# A minibinder at the strands of a single-stranded DNA-binding protein

The starting design is a 71-residue minibinder that rests its first and third helices mainly against the strands of its target, a single-stranded DNA-binding protein from Bacteroidota.

Target sequence: MSINKVILVGNVGKDPVIRYFDKGVAKATFPLATSESYTNQQGETITSTEWHNIVLWRALAEVTEKTVKKGAQLYIVGKIKTRSYVDKEGVNKYITEILADTLVVLDKKQVPVTNARQPDTTGNEVHDKDSVNEPVTPYQADKSNINSDDFGTDNLSKNGPAPNQNDDDLPF

Starting binder: GYSEDELFAIMFRSLKQALLLSSDDEEVLRIFFREFKKEAGFKSDAEFEDFYYDNLHEYESFKDHIRRELQ

Co-folded model of the target and the binder:
């Protein structure tokens, strides 16, 4: 008897790509980042990030389309699938994916209440640079944000690891 | 012609037809090439082969998924 079970909590690196192939058959894919940190002997915090290729089919893919965006925090359960193929030049290639069977969005929707409205047009990162000085200045963090918890800006995505996430890369 | 998303949908359905007829990978590929070329309307064999090889990872992903559902 064998076990192939993966449990991840992490953040979405790019908006999911959703494709429909047949009635009731959809596939969603996106990269998910998990990070861990430790403190070295000099007191410095070192962070290491691992990227995972998440794949969902059918109803989970449709839920992904409706509920998952870049930056979302997710709980994923699934299994590892590694496939190999030979490309046009005769080179062996290997792809490791997480075939998800459980998806839970952990973020609360109230996160970016004040300015999220406009940005949720996809591609808002084009704009974030312009949201100038919207770093978390604490002086606004009084409790007026009732649903709040000053959560919400994500500086997590700053530096991705070096997964090869381009067109010669995974996201297809 | 068809959009990329439409081509992937045709690819999926053509592969499903092939997998209903055979469990042998080479026979499946041969049937798939026939059905996909017929429906997708590529202008040349070169254009068809470029699409297929550029998307081998999707072909294999589709094959794995369909086989799991057909068992």
């Amino acid at each position: 008897m064998s076990i192939n079970k993966v449990i991840l909590v992490g953040n979405v690196g790019k908006d999911p790509v959703i494709r429909y192939f047949d009635k009731g058959v959809a596939k969603a894919t996106f990269p998910l980042a998990t990070s861990e940190s430790y403190t070295n002997q000099q007191g410095e915090t070192i962070t290491s990030t691992e990227w995972h290729n998440i794949v969902l089919w059918r109803a989970l893919a449709e839920v992904t389309e409706k509920t998952v965006k870049k930056g979302a925090q997710l709980y994923i359960v699934g299994k590892i699938k590694t496939r190999s193929y030979v490309d046009k030049e005769g080179v062996n290639k290997y792809i490791t994916e997480i075939l998800a069977d459980t998806l839970v969005v952990l973020d609360k929707k109230q996160v970016p209440v004040t300015n999220a409205r406009q940005p949720d047009t996809t591609g808002n990162e084009v704009h974030d640079k312009d949201s100038v000085n919207e770093p978390v200045t604490p002086y606004q963090a009084d409790k007026s944000n009732i649903n709040s918890d000053d959560f919400g800006t994500d500086n997590l995505s700053k530096n991705g690891p070096a997964p090869n996430q381009n067109d010669d890369d995974l996201p297809f | 012609g068809y959009s990329e998303d439409e081509l992937f949908a045709i690819m999926f359905r053509s592969l499903k037809q092939a997998l209903l007829l055979s469990s042998d990978d080479e026979e499946v590929l041969r049937i798939f090439f026939r059905e996909f070329k017929k429906e997708a309307g590529f202008k040349s064999d070169a254009e068809f082969e470029d699409f297929y090889y550029d998307n081998l990872h999707e072909y294999e992903s589709f094959k794995d998924h369909i086989r799991r559902e057909l068992q």

Helix 1 lies along the target's Arg19, Phe21 and Asp22, while helix 3 meets its Trp57, Tyr85 and several basic residues. All structures and binding effects described here are computed, not measured. Each round edits the template, meaning the best design so far, which changes only when a variant outranks it.

## Around the target's Trp57, Phe21 and Lys27

Round 1. The binder's His65, in helix 3, rests against the target's Trp57. What does His65 to Phe do?

Prediction: Computed binding goes down, and the variant cannot be placed reliably. Phenylalanine keeps a ring, so histidine's smaller size or polar nitrogens may matter.

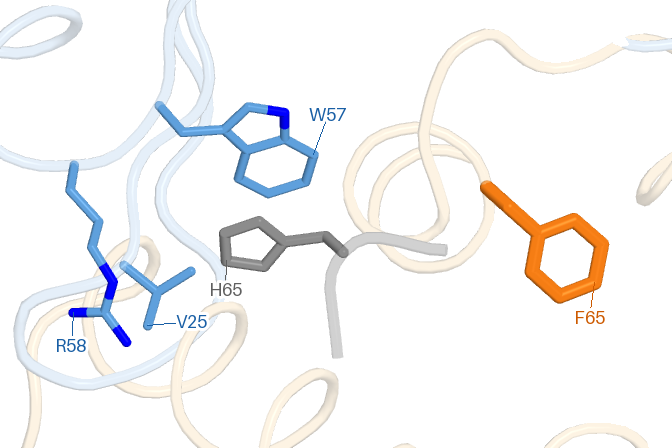
His65 to Phe overlaid on the template's pose, with the old side chain gray, the new one orange, and target Val25, Trp57 and Arg58 blue. The close-ups each come from a single predicted structure, whose polar contacts are dashed; only those that persist from model to model count as bonds in the text.

Round 2. In helix 1, Phe8 touches the target's Arg19 and Phe21. How does Phe8 to His fare?

Prediction: The edit is expected to hurt. No dependable pose emerges, but a more polar ring is plausibly a poorer partner for Phe21.

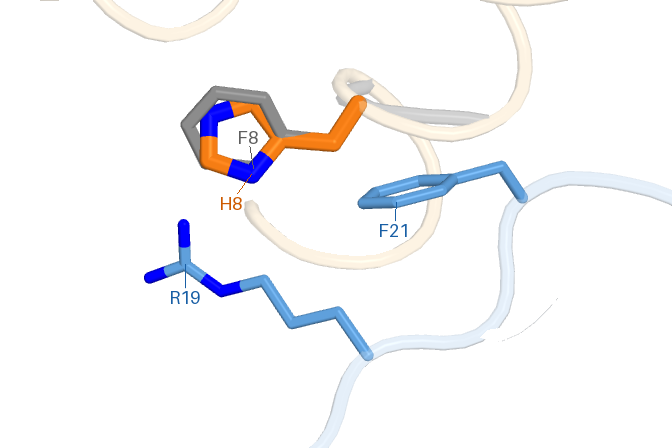
Phe8 to His overlaid on the template's pose, beside target Arg19 and Phe21.

Round 3. Glu58 of helix 3 forms a salt bridge with the target's Lys27. What follows from Glu58 to Val?

Prediction: Predicted affinity decreases, and the binder's placement is uncertain. The likely cost is the salt bridge, which valine cannot form.

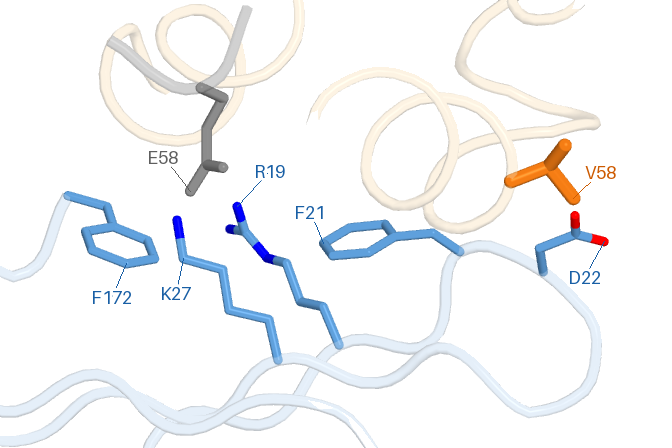
Glu58 to Val overlaid on the template's pose, near target Arg19, Phe21 and Lys27.

Round 4. Ala9, in helix 1, sits against the target's Phe21. What is the effect of Ala9 to Glu?

Prediction: This is predicted to impair binding, with no trustworthy pose. A longer, charged side chain may fit badly against the ring, or repel the target's nearby Asp22.

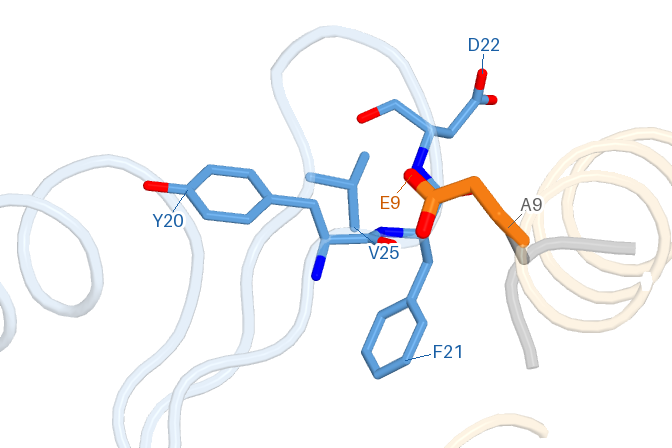
Ala9 to Glu overlaid on the template's pose, near target Phe21 and Asp22.

Round 5. The template's Glu58 still pairs with the target's Lys27. How does Glu58 to Tyr compare?

Prediction: The variant is inferior by the score, and its contacts are unresolved. Small and large neutral replacements both lose ground, suggesting that the negative charge matters.

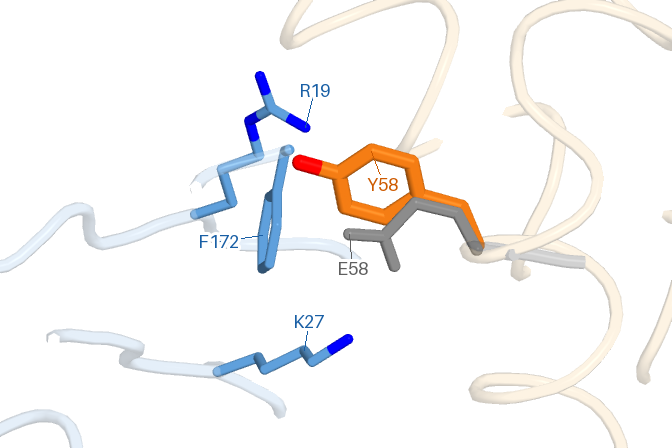
Glu58 to Tyr overlaid on the template's pose, near target Arg19 and Lys27.

## Beside the target's Asp22 and Lys88

Round 6. Lys16 of helix 1 only grazes the target's Asp22. What happens with Lys16 to Met?

Prediction: Computed binding drops, and no clear pose is found. So faint a contact explains little, though lysine may attract the aspartate from a distance.

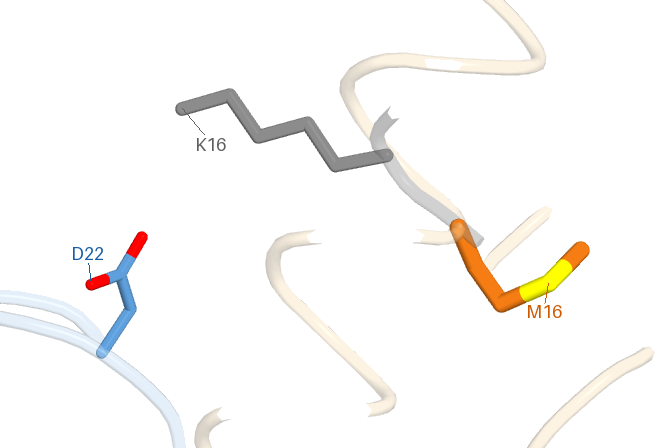
Lys16 to Met overlaid on the template's pose, beside target Asp22.

Round 7. Tyr53, in helix 3, leans on Lys88 in a target loop. What does Tyr53 to Trp do?

Prediction: Tryptophan is expected to hurt. The arrangement is left in doubt; extra bulk or the missing hydroxyl could be responsible.

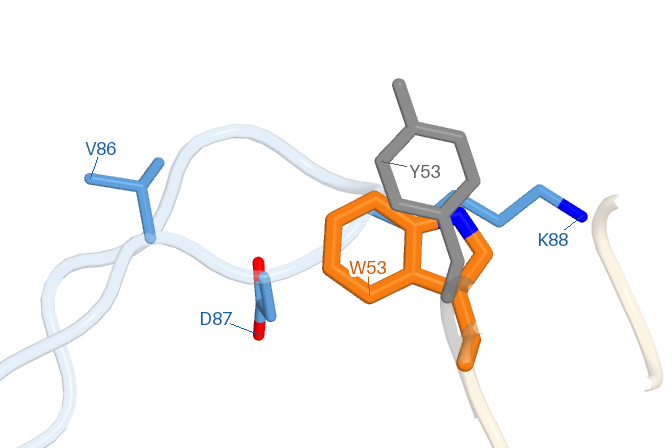
Tyr53 to Trp overlaid on the template's pose, near target Val86, Asp87 and Lys88.

## Helix 3 at the target's Lys27 and Arg83

Round 8. The binder's Ser61 hydrogen-bonds to the target's Lys27. How does Ser61 to Met turn out?

Prediction: Predicted affinity decreases, without a reliable picture of the complex. Methionine lacks serine's hydroxyl and probably forfeits that bond.

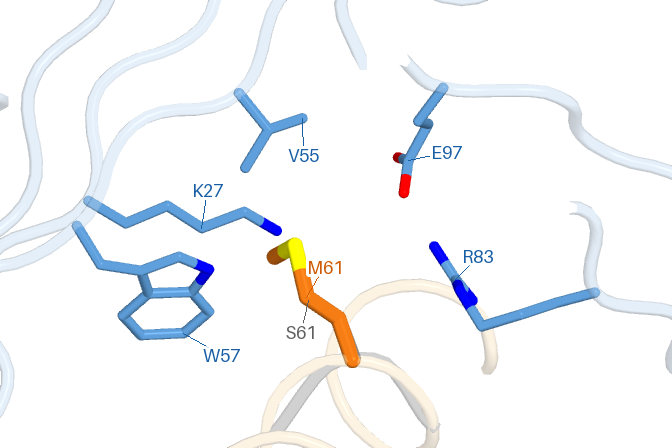
Ser61 to Met overlaid on the template's pose, near target Lys27, Trp57 and Arg83.

Round 9. A backbone hydrogen bond links the binder's His57 with the target's Arg83. What comes of His57 to Arg?

Prediction: Arginine is predicted to impair binding. Its position is uncertain, but a positive charge near Arg83 could be repelled.

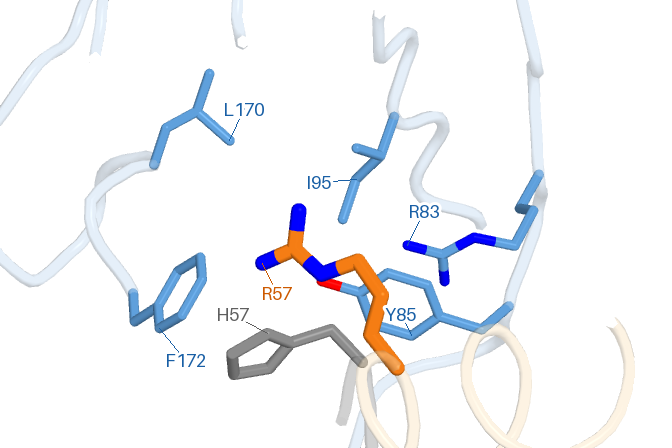
His57 to Arg overlaid on the template's pose, near target Arg83, Tyr85 and Ile95.

Round 10. Starting again from the binder's His57 and its backbone bond to the target's Arg83, what about His57 to Ile?

Prediction: Computed binding is about level, so the template keeps histidine. The pose shifts, with Ile57 against the target's Ile95 and Pro161, and the binder's His65 and Glu69 newly packed against the target's Arg58. These contacts may offset the lost bond.

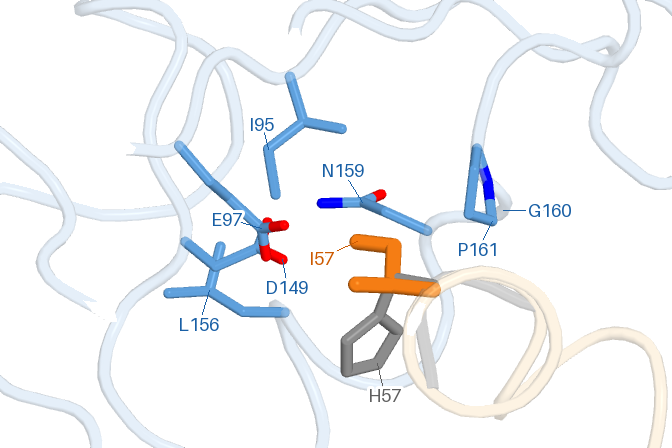
His57 to Ile, with the template overlaid on the new pose, near target Ile95 and Pro161.

Round 11. The binder's Ser61 retains its hydrogen bond to the target's Lys27. Where does Ser61 to Trp rank?

Prediction: It is inferior by the score and has no convincing pose. As with methionine, the result suggests that this position suits a small, polar side chain.

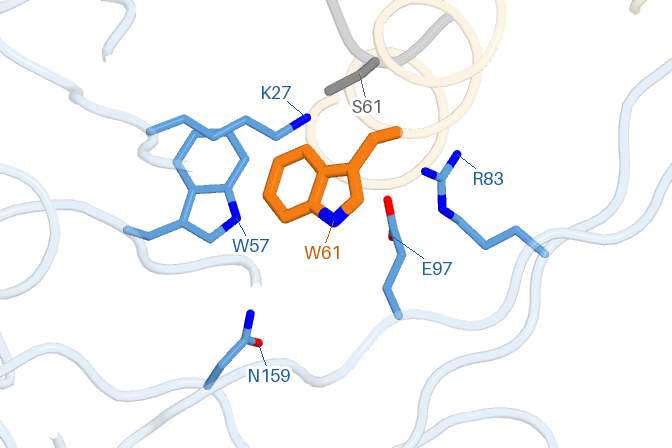
Ser61 to Trp, with target Lys27, Trp57 and Arg83.

## Against the target's Phe21 and Tyr85

Round 12. Phe12 of helix 1 contacts the target's Phe21, Asp22, Val25 and Trp57. What does Phe12 to Tyr do?

Prediction: Predicted affinity increases, and this variant becomes the template. Tyr12 keeps Phe21, Asp22 and Val25 but leaves Trp57, while the binder's Arg13 gains a hydrogen bond to the backbone of the target's Phe21. The hydroxyl may settle the ring in a way that favors this neighboring bond.

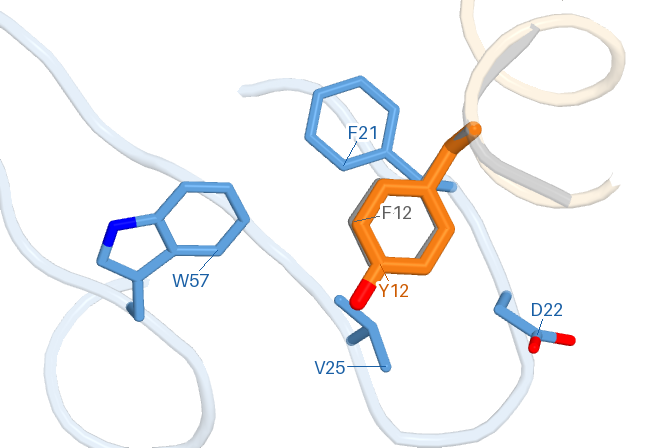
Phe12 to Tyr, with the earlier binder overlaid on the new pose, near target Phe21, Asp22, Val25 and Trp57.

Round 13. Leu56, in helix 3, lies against the target's Tyr85. How does Leu56 to Tyr fare?

Prediction: Computed binding goes down. The binder shifts, Tyr56 meets the target's Leu156 instead, and the binder's Arg13 loses its bond to the target backbone. The ring may be too bulky to sit beside Tyr85.

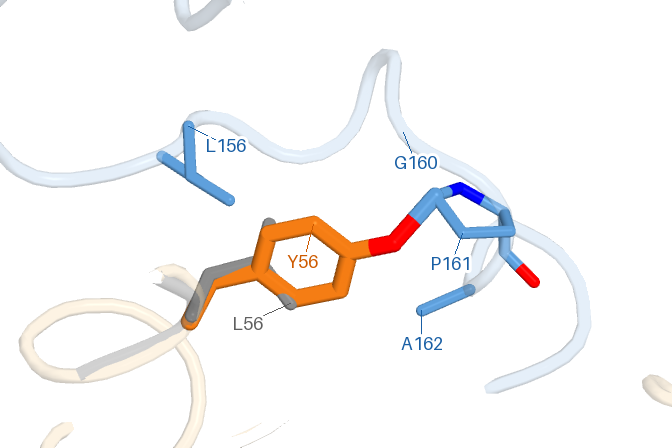
Leu56 to Tyr, with the template overlaid on the new pose, near target Leu156 and Pro161.

Round 14. Back in helix 1, Phe8 rests on the target's Arg19 and Phe21. What follows from Phe8 to Leu?

Prediction: The edit is expected to help and is carried forward. Leu8 keeps both partners in a shifted pose, although the binder's Arg68 now approaches the target's Lys79, also positive. Taken with the histidine result, this suggests that nonpolar character matters more here than a ring.

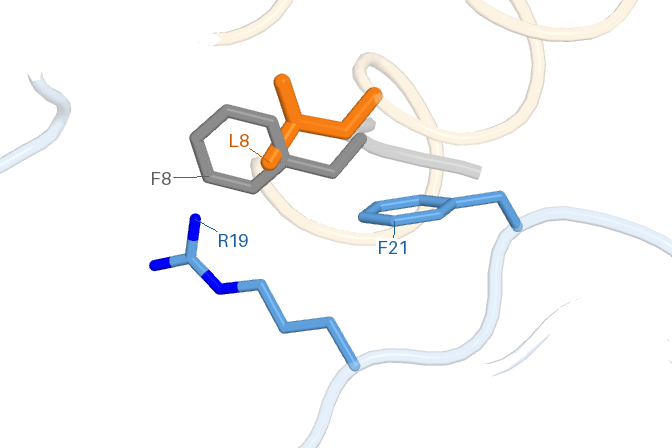
Phe8 to Leu, with target Arg19 and Phe21.

Round 15. The binder's Leu56 still touches the target's Tyr85. What is the effect of Leu56 to Ala?

Prediction: Alanine is predicted to improve binding and joins the template. It keeps the Tyr85 contact, and the binder's Arg68 is no longer close to the target's Lys79. A small side chain may let helix 3 settle more comfortably, consistent with tyrosine's poorer showing.

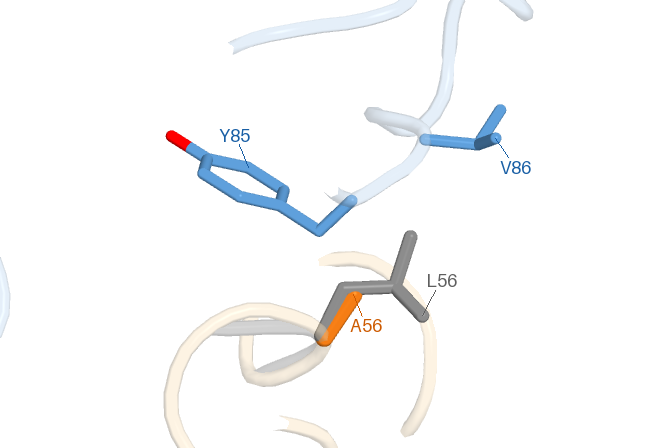
Leu56 to Ala, with the earlier binder overlaid on the new pose, near target Tyr85 and Val86.

Round 16. Tyr12, in helix 1, covers the target's Phe21, Asp22 and Val25. How does Tyr12 to Met compare?

Prediction: Predicted affinity decreases sharply, so tyrosine stays. Met12 reaches only Phe21, the pose moves, and the binder's Glu69 loses its packing against the target's Arg58. A flexible chain apparently cannot cover this patch as a broad ring does.

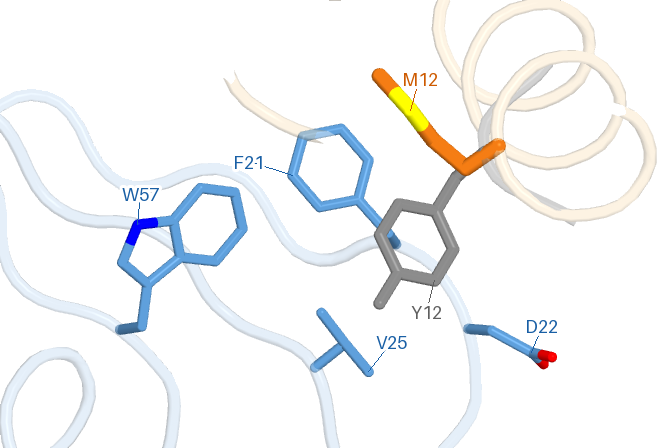
Tyr12 to Met, with target Phe21, Asp22, Val25 and Trp57.

## The whole interface

The best design overall comes from round 15 and combines Phe12 to Tyr, Phe8 to Leu and Leu56 to Ala. It is far superior to the start by the score, and its interface is modelled with confidence.

Final binder: GYSEDELLAIMYRSLKQALLLSSDDEEVLRIFFREFKKEAGFKSDAEFEDFYYDNAHEYESFKDHIRRELQ

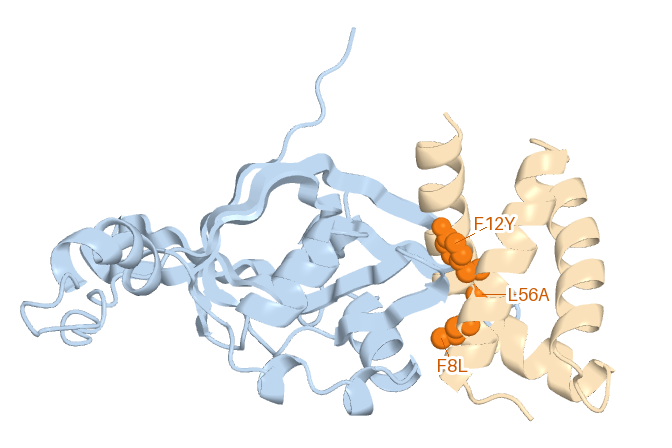
The final complex, with the target pale blue, the binder pale orange and the side chains that differ from the start as orange spheres.

On helix 1, the predictions favor close packing around the target's Phe21: nonpolar leucine at binder position 8, small alanine at 9, and an aromatic ring at 12, preferably tyrosine. On helix 3, they favor alanine at 56 against the target's Tyr85, glutamate at 58 and serine at 61 for its Lys27, and histidine at 65 against its Trp57. Binder position 57 accepts histidine or isoleucine, while Lys16 and Tyr53 outrank the replacements tried.

The modelled interface also pairs the binder's Asp5, Asp54, Asp64 and Glu69 with the target's Arg19, Lys88, Lys81 and Arg58, respectively. No round edits these acids, but they suit this basic surface.

In the binder, the predictions argue against a polar ring at 8, glutamate at 9, arginine at 57, bulk at 56 or 61, and removing the charge at 58. They weigh most heavily against giving up the ring at 12.